The target was a bacterial DUF4258 domain-containing protein, and the starting design was a nanobody.

Target sequence: MGSPEYVLTQHAREVLEKRGIPLEWIERALAFPETVEKDRVDPSLEHRLVRIPERGKVLRVVVNPKPHPMRVVTVFLDQRVVL

Starting nanobody: QVQLVESGGGLVQAGGSLRLSCAASGYISSIYAMGWYRQAPGKERELVAGILLSVSRTYYADSVKGRFTISRDNAKNTVYLQMNSLKPEDTAVYYCAAFRLRSPSDAYWGQGTQVTVSS

Computed backbone of the complex, before any changes:
Amino acid sequence: MGSPEYVLTQHAREVLEKRGIPLEWIERALAFPETVEKDRVDPSLEHRLVRIPERGKVLRVVVNPKPHPMRVVTVFLDQRVVL
Amino acid sequence: QVQLVESGGGLVQAGGSLRLSCAASGYISSIYAMGWYRQAPGKERELVAGILLSVSRTYYADSVKGRFTISRDNAKNTVYLQMNSLKPEDTAVYYCAAFRLRSPSDAYWGQGTQVTVSS
């Protein structure tokens, strides 16, 4: 196994555990996002969005793509977005 | 910088099978993931199946789970889509795509291969 391309912050890991978000969904959003948006406040961050049919919601993964490894800052299921 | 060449499309009767191939060449060390997308006339392009190259983790659209299998030949830098139990609604142009983790919006795309499933 080579060097990781991304890591989750402590906060992001805690969110995955509390919300029951499988890592597979995070990886799907990182690799195959349906939409990529810039963060409105922090220009170092972007949001990668993917539909999660199992929950009827959109997963929003907030990442900082600049560092090596790339950092997943937080995640959540967003009911306000329709893709 | 990365070229993708699809093959394997064609006309098949419902219930039949096809195997699509996508050969990648060029600067392939930058590619994090590859996927198959499809687009029927008047529809949006949708992800059918995807694979993360380093760990071989796979993803499928619900409409194809159990019928389609994505796989990779590490030695040939080729990704396959085995399509079984084909239905008329699978009719579409199928595209191979390759993605870099840091810039997924700048994906590389093949030219597409037509799959037509007759009833």
């Amino acid at each position: 196994m080579g060097s990781p391309e991304y890591v989750l912050t402590q906060h992001a890991r805690e969110v995955l555990e509390k919300r029951g978000i499988p890592l597979e969904w995070i990886e799907r959003a990182l690799a195959f996002p349906e939409t990529v948006e810039k963060d409105r406040v922090d220009p170092s961050l972007e949001h990668r969005l993917v539909r999660i049919p199992e929950r009827g919601k959109v997963l929003r993964v907030v990442v900082n793509p600049k560092p090596h490894p790339m950092r997943v800052v937080t995640v959540f299921l967003d009911q306000r977005v329709v893709l | 910088q990365v070229q993708l060449v699809e093959s394997g499309g064609g006309l098949v009767q419902a219930g039949g099978s096809l195997r699509l191939s996508c050969a990648a060449s060029g600067y392939i060390s930058s590619i994090y993931a590859m996927g198959w997308y499809r687009q029927a006339p008047g529809k949006e392009r949708e992800l059918v199946a995807g694979i993360l190259l380093s760990v071989s983790r796979t993803y499928y659209a619900d409409s194809v789970k159990g019928r389609f299998t994505i796989s990779r030949d590490n030695a040939k830098n080729t990704v396959y889509l085995q399509m079984n139990s084909l239905k008329p609604e699978d009719t579409a142009v199928y595209y191979c795509a390759a993605f870099r983790l840091r810039s997924p919006s700048d994906a590389y795309w093949g030219q597409g291969t037509q799959v037509t499933v007759s009833s």

Residues are numbered sequentially along each chain, not by an antibody scheme. All structures were modelled, and changes in binding were judged from the predicted interface rather than by experiment.

The nanobody sat against a helical stretch of the target and its neighbouring loops. In CDR1, Tyr32 lay against target Glu5 and Ala31. Binder Ala33, Leu47 and Phe99 gathered around target Phe32. From CDR2, Leu52, Arg57 and Tyr59 met target Glu27, with Arg57 forming a salt bridge and Tyr59 also reaching Glu24, Arg28 and Phe32. In CDR3, Leu101 touched target Glu5, Leu30 and Met70 and made a backbone hydrogen bond to Arg48. Binder Arg102 hydrogen-bonded to the target's Pro65–His68 loop, and Pro104 rested on target Pro33 and Arg48. Each mutant was made from, and compared with, the best design so far, termed the parent.

## Mutant 1: positions 32 and 52

Changing tyrosine 32 to phenylalanine and leucine 52 to valine was expected to enhance affinity. Binder Phe32 kept target Glu5 and Ala31 and, like binder Leu101, now reached Tyr6. The shorter Val52 left target Glu27 and only grazed Ala31 and Phe32. Removing the hydroxyl may have let the ring settle more closely, although neither edit was tested alone. Both were carried forward.

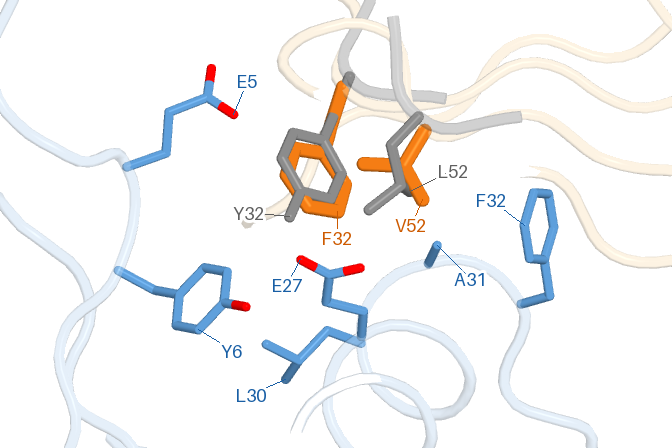
Tyrosine 32 to phenylalanine and leucine 52 to valine near target Glu5, Tyr6, Glu27 and Ala31, with old side chains in gray, new ones in orange and target residues in blue. Only one of the repeated predictions is pictured each time, with dashes for its possible hydrogen bonds; the text counts only contacts that most of the models share.

## Mutant 2: positions 57, 101 and 102

Arginine 57 to isoleucine, leucine 101 to phenylalanine and arginine 102 to lysine gave a large predicted loss. The mutant could not be placed reliably on the target. The edits removed the salt bridge to target Glu27, enlarged the residue beside Leu30 and Met70, and replaced the guanidinium that bonded to the Pro65–His68 loop. Their shares could not be separated, and the parent was kept.

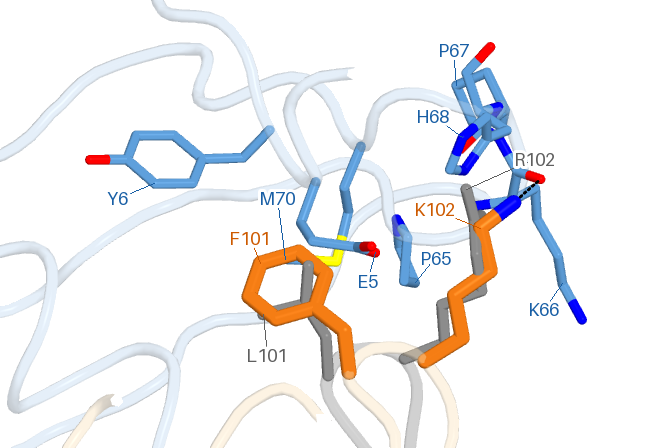
Leucine 101 to phenylalanine and arginine 102 to lysine, with target Glu5, Tyr6, Pro65 to His68 and Met70.

## Mutant 3: positions 32 and 55

With phenylalanine 32 to tyrosine and valine 55 to alanine, predicted affinity was lower. Binder residues 32 and 101 both lost target Tyr6, reversing the change seen in mutant 1, and Ala55 gave up valine's faint contact with Glu27. The two mutants together suggested that this site preferred a ring without a hydroxyl. The parent stood.

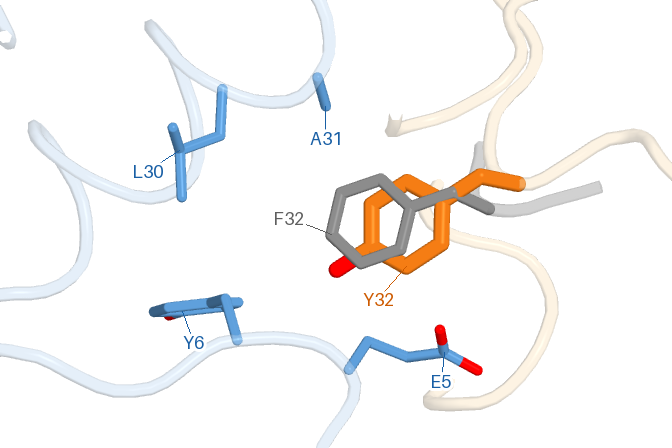
Phenylalanine 32 to tyrosine beside target Glu5, Tyr6, Leu30 and Ala31.

## Mutant 4: positions 55 and 107

Valine 55 to serine and alanine 107 to proline produced a predicted gain. Ser55 hydrogen-bonded to target Glu27, plausibly because a hydroxyl suits a carboxylate better than valine's methyl groups do. Position 107 had no lasting target contact before or after, so any effect of the proline was probably indirect. Binder Phe32 gained Leu30, Val52 gained Glu27 and Arg102 gained Met70, while Leu101 lost Tyr6 and Arg102 lost its bond to the Lys66 backbone. This mutant became the parent.

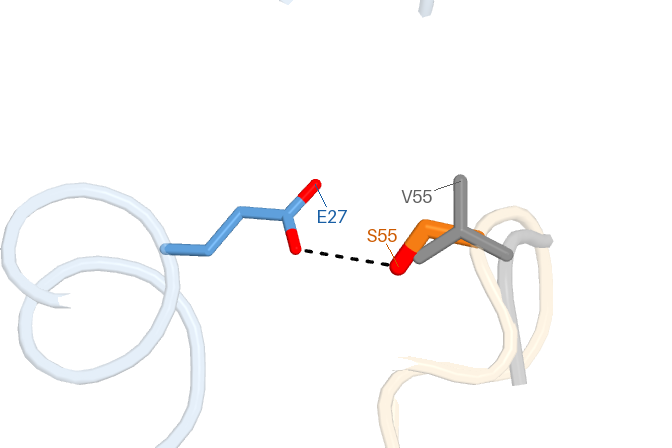
Valine 55 to serine next to target Glu27.

## Mutant 5: positions 57 and 59

Replacing arginine 57 with alanine and tyrosine 59 with serine was expected to reduce affinity. Ala57 still touched target Glu24 but no longer engaged Glu27. Ser59 stayed against target Arg28, the tyrosine's partner in the parent, with far less surface to offer, and binder Pro104 lost a contact with Val36. Either truncation could have been responsible, and neither was retained.

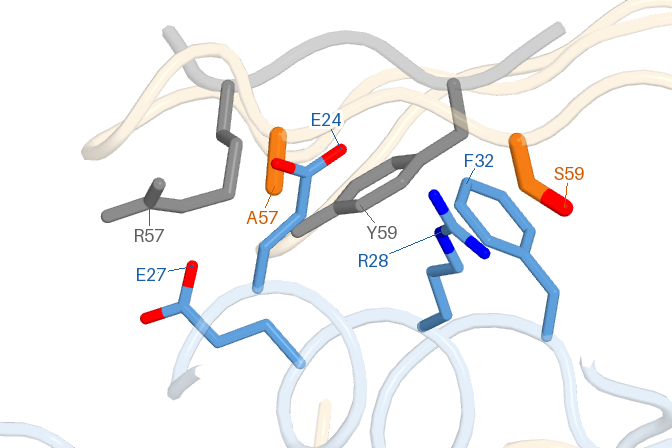
Arginine 57 to alanine and tyrosine 59 to serine, with target Glu24, Glu27, Arg28 and Phe32.

## Mutant 6: positions 57 and 102

Predicted affinity was far lower after arginine 57 to tyrosine and arginine 102 to leucine. No dependable binding arrangement emerged. Tyrosine could not reproduce the salt bridge to target Glu27, and leucine's side chain could not hydrogen-bond to Pro65, Pro67 or His68. The result did not show which mattered more, and the parent remained.

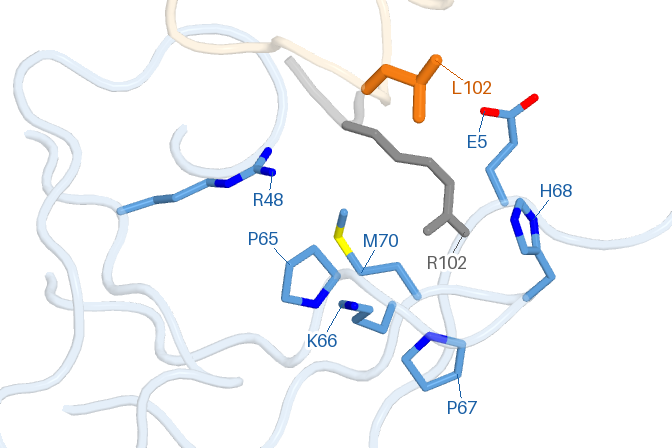
Arginine 102 to leucine, laid onto the parent's pose, with target Arg48, Pro65 to His68 and Met70.

## Mutant 7: positions 33, 57 and 99

Alanine 33 to serine, arginine 57 to threonine and phenylalanine 99 to lysine together raised predicted affinity. Ser33 kept its place against target Phe32. Thr57 still met Glu24 and Glu27, with a hydrogen bond to Glu27 replacing the salt bridge. Lys99 exchanged packing on target Phe32 for a hydrogen bond to the backbone of Ala31, at the helix end, where exposed carbonyls generally welcome a positive group. Binder Pro104 lost Val36. No single edit could be credited, but the salt bridge was evidently dispensable. All three were carried forward.

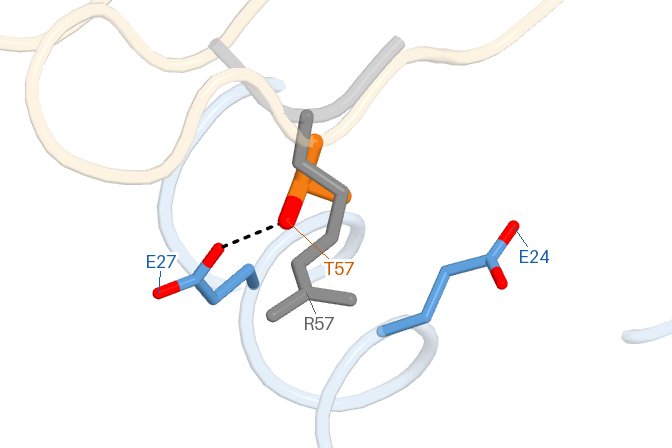
Arginine 57 to threonine beside target Glu24 and Glu27.

## Mutant 8: positions 32 and 50

A large predicted loss followed phenylalanine 32 to isoleucine and glycine 50 to threonine. The model found no convincing complex. In the parent, the binder's Phe32 ring spanned target Glu5, Tyr6, Leu30 and Ala31, which a shorter, branched side chain might not cover. Gly50 had only brushed target Phe32, so threonine may also have altered the fit there. Both edits were discarded.

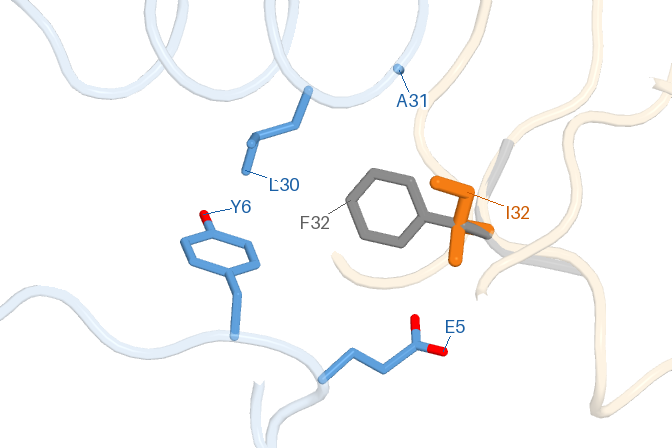
Phenylalanine 32 to isoleucine, laid onto the parent's pose, with target Glu5, Tyr6, Leu30 and Ala31.

## Mutant 9: positions 32 and 55

Phenylalanine 32 to methionine with serine 55 to tyrosine was expected to reduce affinity sharply. Met32 held target Leu30 and Ala31 but lost Glu5 and Tyr6. Tyr55 leaned on Glu27 without serine's hydrogen bond, and binder Val52 lost Glu27. Hydrophobicity alone thus seemed insufficient at position 32, though the bulkier residue 55 may have shared the blame. The parent was unchanged.

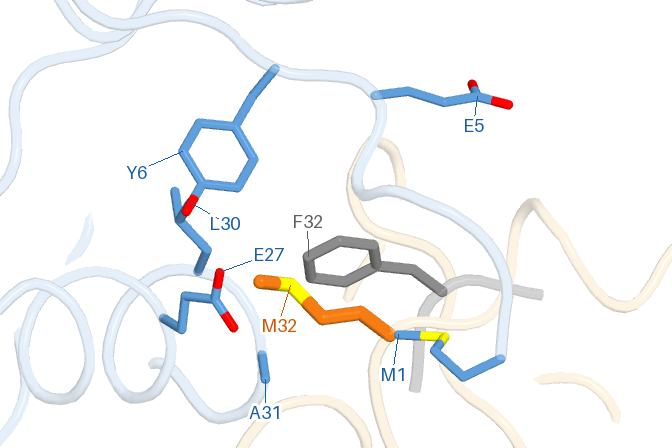
Phenylalanine 32 to methionine, with target Glu5, Tyr6, Leu30 and Ala31.

## Mutant 10: positions 50 and 59

Glycine 50 to tyrosine and tyrosine 59 to tryptophan lowered predicted affinity. Tyr50 reached target Arg28 and Phe32, Trp59 stayed on Arg28, and binder Tyr37 and Lys99 both gained target Phe32. These added contacts did not explain the loss, and the mutant was set aside.

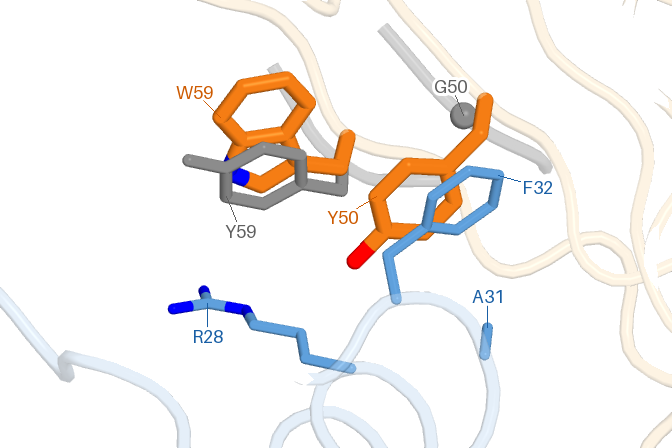
Glycine 50 to tyrosine and tyrosine 59 to tryptophan near target Arg28, Ala31 and Phe32.

## Mutant 11: positions 102 and 105

Arginine 102 to threonine and serine 105 to leucine left predicted affinity essentially unchanged. Thr102 lost the bonds to the target's Pro65 and Pro67 backbone and only skimmed Arg48, Pro65 and Met70. Leu105 settled against target Val36, which serine had scarcely reached. The new hydrophobic contact may have offset a loss, or the arginine may have contributed less than its bonds implied. The parent was kept.

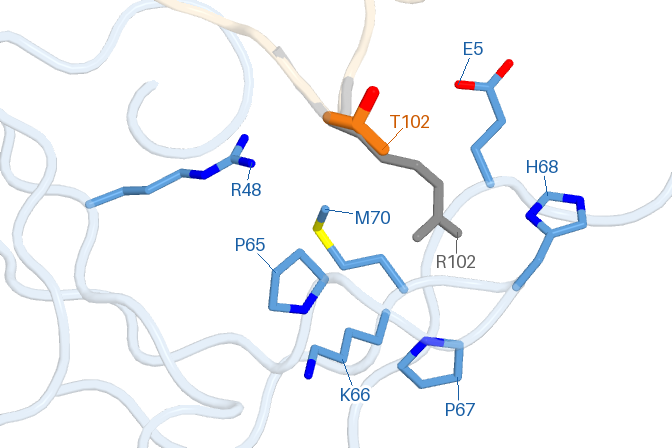
Arginine 102 to threonine, with target Arg48, Pro65 to His68 and Met70.

## Mutant 12: positions 57 and 59

Threonine 57 to glycine and tyrosine 59 to aspartate brought a predicted loss. Gly57 lost target Glu24 and Glu27, including the hydrogen bond. Asp59 touched Arg28 but formed no salt bridge, and its charge may have been unwelcome near the target's glutamates. Binder Leu101 regained Tyr6, but the mutant was not adopted.

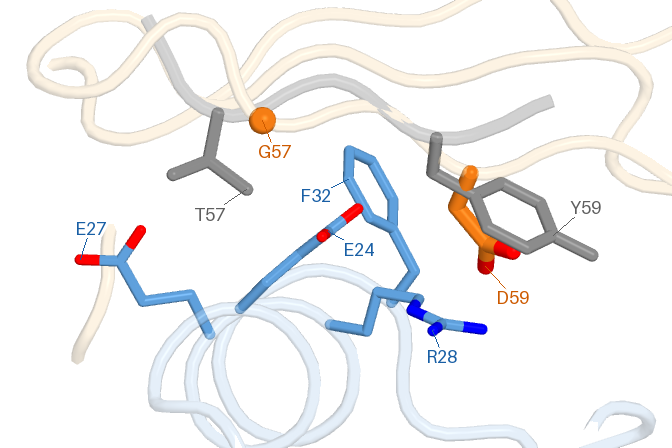
Tyrosine 59 to aspartate and threonine 57 to glycine, with target Glu24, Glu27, Arg28 and Phe32.

## Mutant 13: positions 52 and 99

With valine 52 to isoleucine and lysine 99 to aspartate, predicted affinity fell steeply. Ile52 kept target Glu27 and added Ala31, whereas Asp99 hardly reached Ala31. A carboxylate cannot ordinarily donate a hydrogen bond to a backbone carbonyl, so the charge reversal was the likelier cause, although crowding by isoleucine was not excluded. The parent stayed.

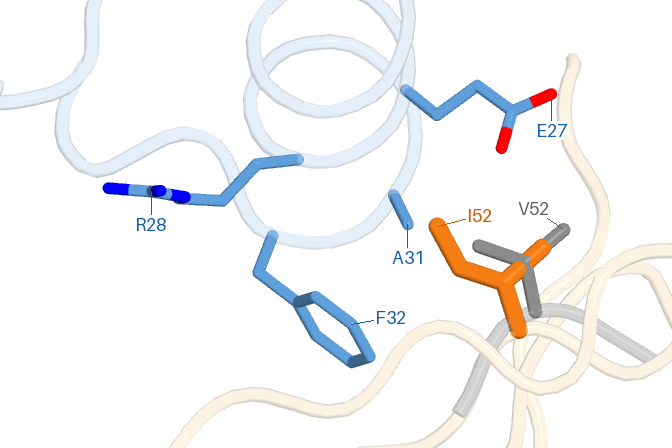
Valine 52 to isoleucine near target Glu27, Arg28, Ala31 and Phe32.

## Mutant 14: positions 59, 99 and 104

Tyrosine 59 to asparagine, lysine 99 to arginine and proline 104 to threonine were together expected to reduce affinity. Asn59 touched target Arg28 and Phe32. Arg99 kept the positive charge but not the bond to Ala31, and Thr104 came away from Pro33 and Arg48. Binder Phe32 lost Leu30 and Arg102 lost Met70, while Leu101 gained Tyr6. The interface appeared to have loosened in several places, and no edit was kept.

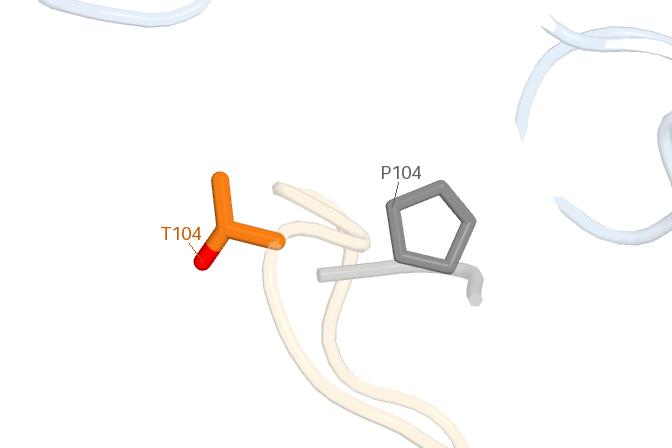
Proline 104 to threonine, with the parent laid onto the mutant's pose and no target residue close enough to be drawn.

## Mutant 15: positions 58 and 104

Threonine 58 to tyrosine and proline 104 to leucine led to a large predicted loss. Tyr58 made glancing contact with target Arg28, where threonine had no steady partner, and Leu104 kept Pro33 and Arg48. Binder Tyr59 gained target Phe32, while binder Phe32 lost Leu30. These modest shifts did not account for the size of the loss, but proline may have been holding CDR3 in shape. The parent was retained.

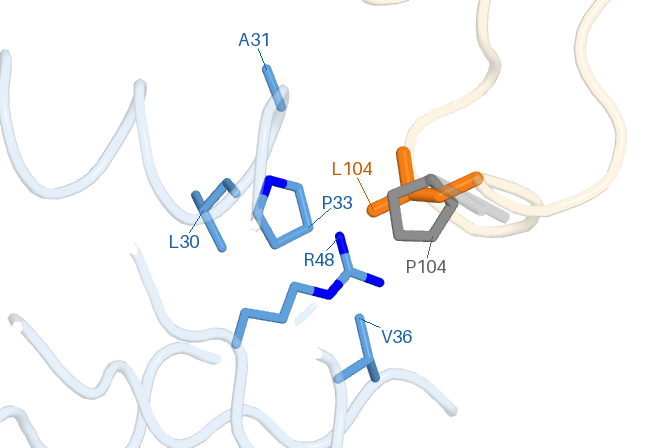
Proline 104 to leucine, with target Pro33, Val36 and Arg48.

## Mutant 16: positions 33, 55 and 99

Predicted affinity was much lower with serine 33 to arginine, serine 55 to arginine and lysine 99 to leucine. The complex could not be modelled with confidence. Long arginines replaced small residues lying against target Phe32 and Glu27, possibly crowding the interface, and leucine removed the amine bonded to Ala31. None of the edits was carried forward.

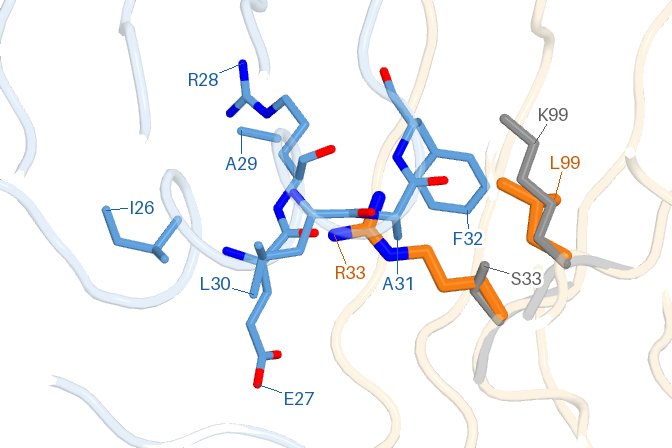
Serine 33 to arginine and lysine 99 to leucine, laid onto the parent's pose, with target Ile26 to Phe32.

## The final design

Mutant 7 was the best design overall, with a confidently modelled interface and a predicted affinity far higher than the starting design's. It had accumulated Phe32, Ser33, Val52, Ser55, Thr57, Lys99 and Pro107.

Final sequence: QVQLVESGGGLVQAGGSLRLSCAASGYISSIFSMGWYRQAPGKERELVAGIVLSSSTTYYADSVKGRFTISRDNAKNTVYLQMNSLKPEDTAVYYCAAKRLRSPSDPYWGQGTQVTVSS

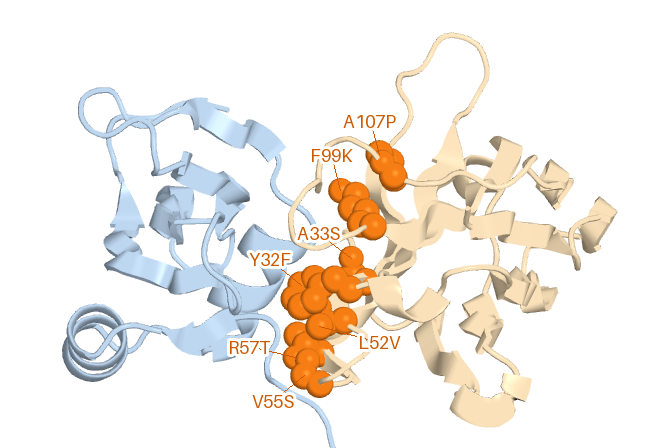
The final complex, with the target in pale blue, the binder in pale orange and side chains that differ from the start as orange spheres.

## What the predictions favored

Because edits always came in groups, these preferences remained inferences. The predictions favored phenylalanine at binder position 32, spanning target Glu5, Tyr6, Leu30 and Ala31. At target Glu27 they favored small hydroxyl donors, Ser55 and Thr57, with a compact Val52 alongside. Lysine suited position 99, where it bonded to the Ala31 backbone. Around target Phe32, the best design kept Leu47 and small residues at 33 and 50, while Tyr59 covered Arg28. In CDR3 it retained Leu101 against target Leu30 and Met70, and Pro104 against Pro33 and Arg48. Binder Arg102 engaged the Pro65–His68 loop, although threonine was tolerated there when paired with Leu105.

The predictions argued against non-aromatic residues at 32, bulk at 33, 50 or 55, stripping away the hydrogen bond donor at 57, and aspartate at 99. Every mutant that replaced Tyr59 or Pro104 also had lower predicted affinity.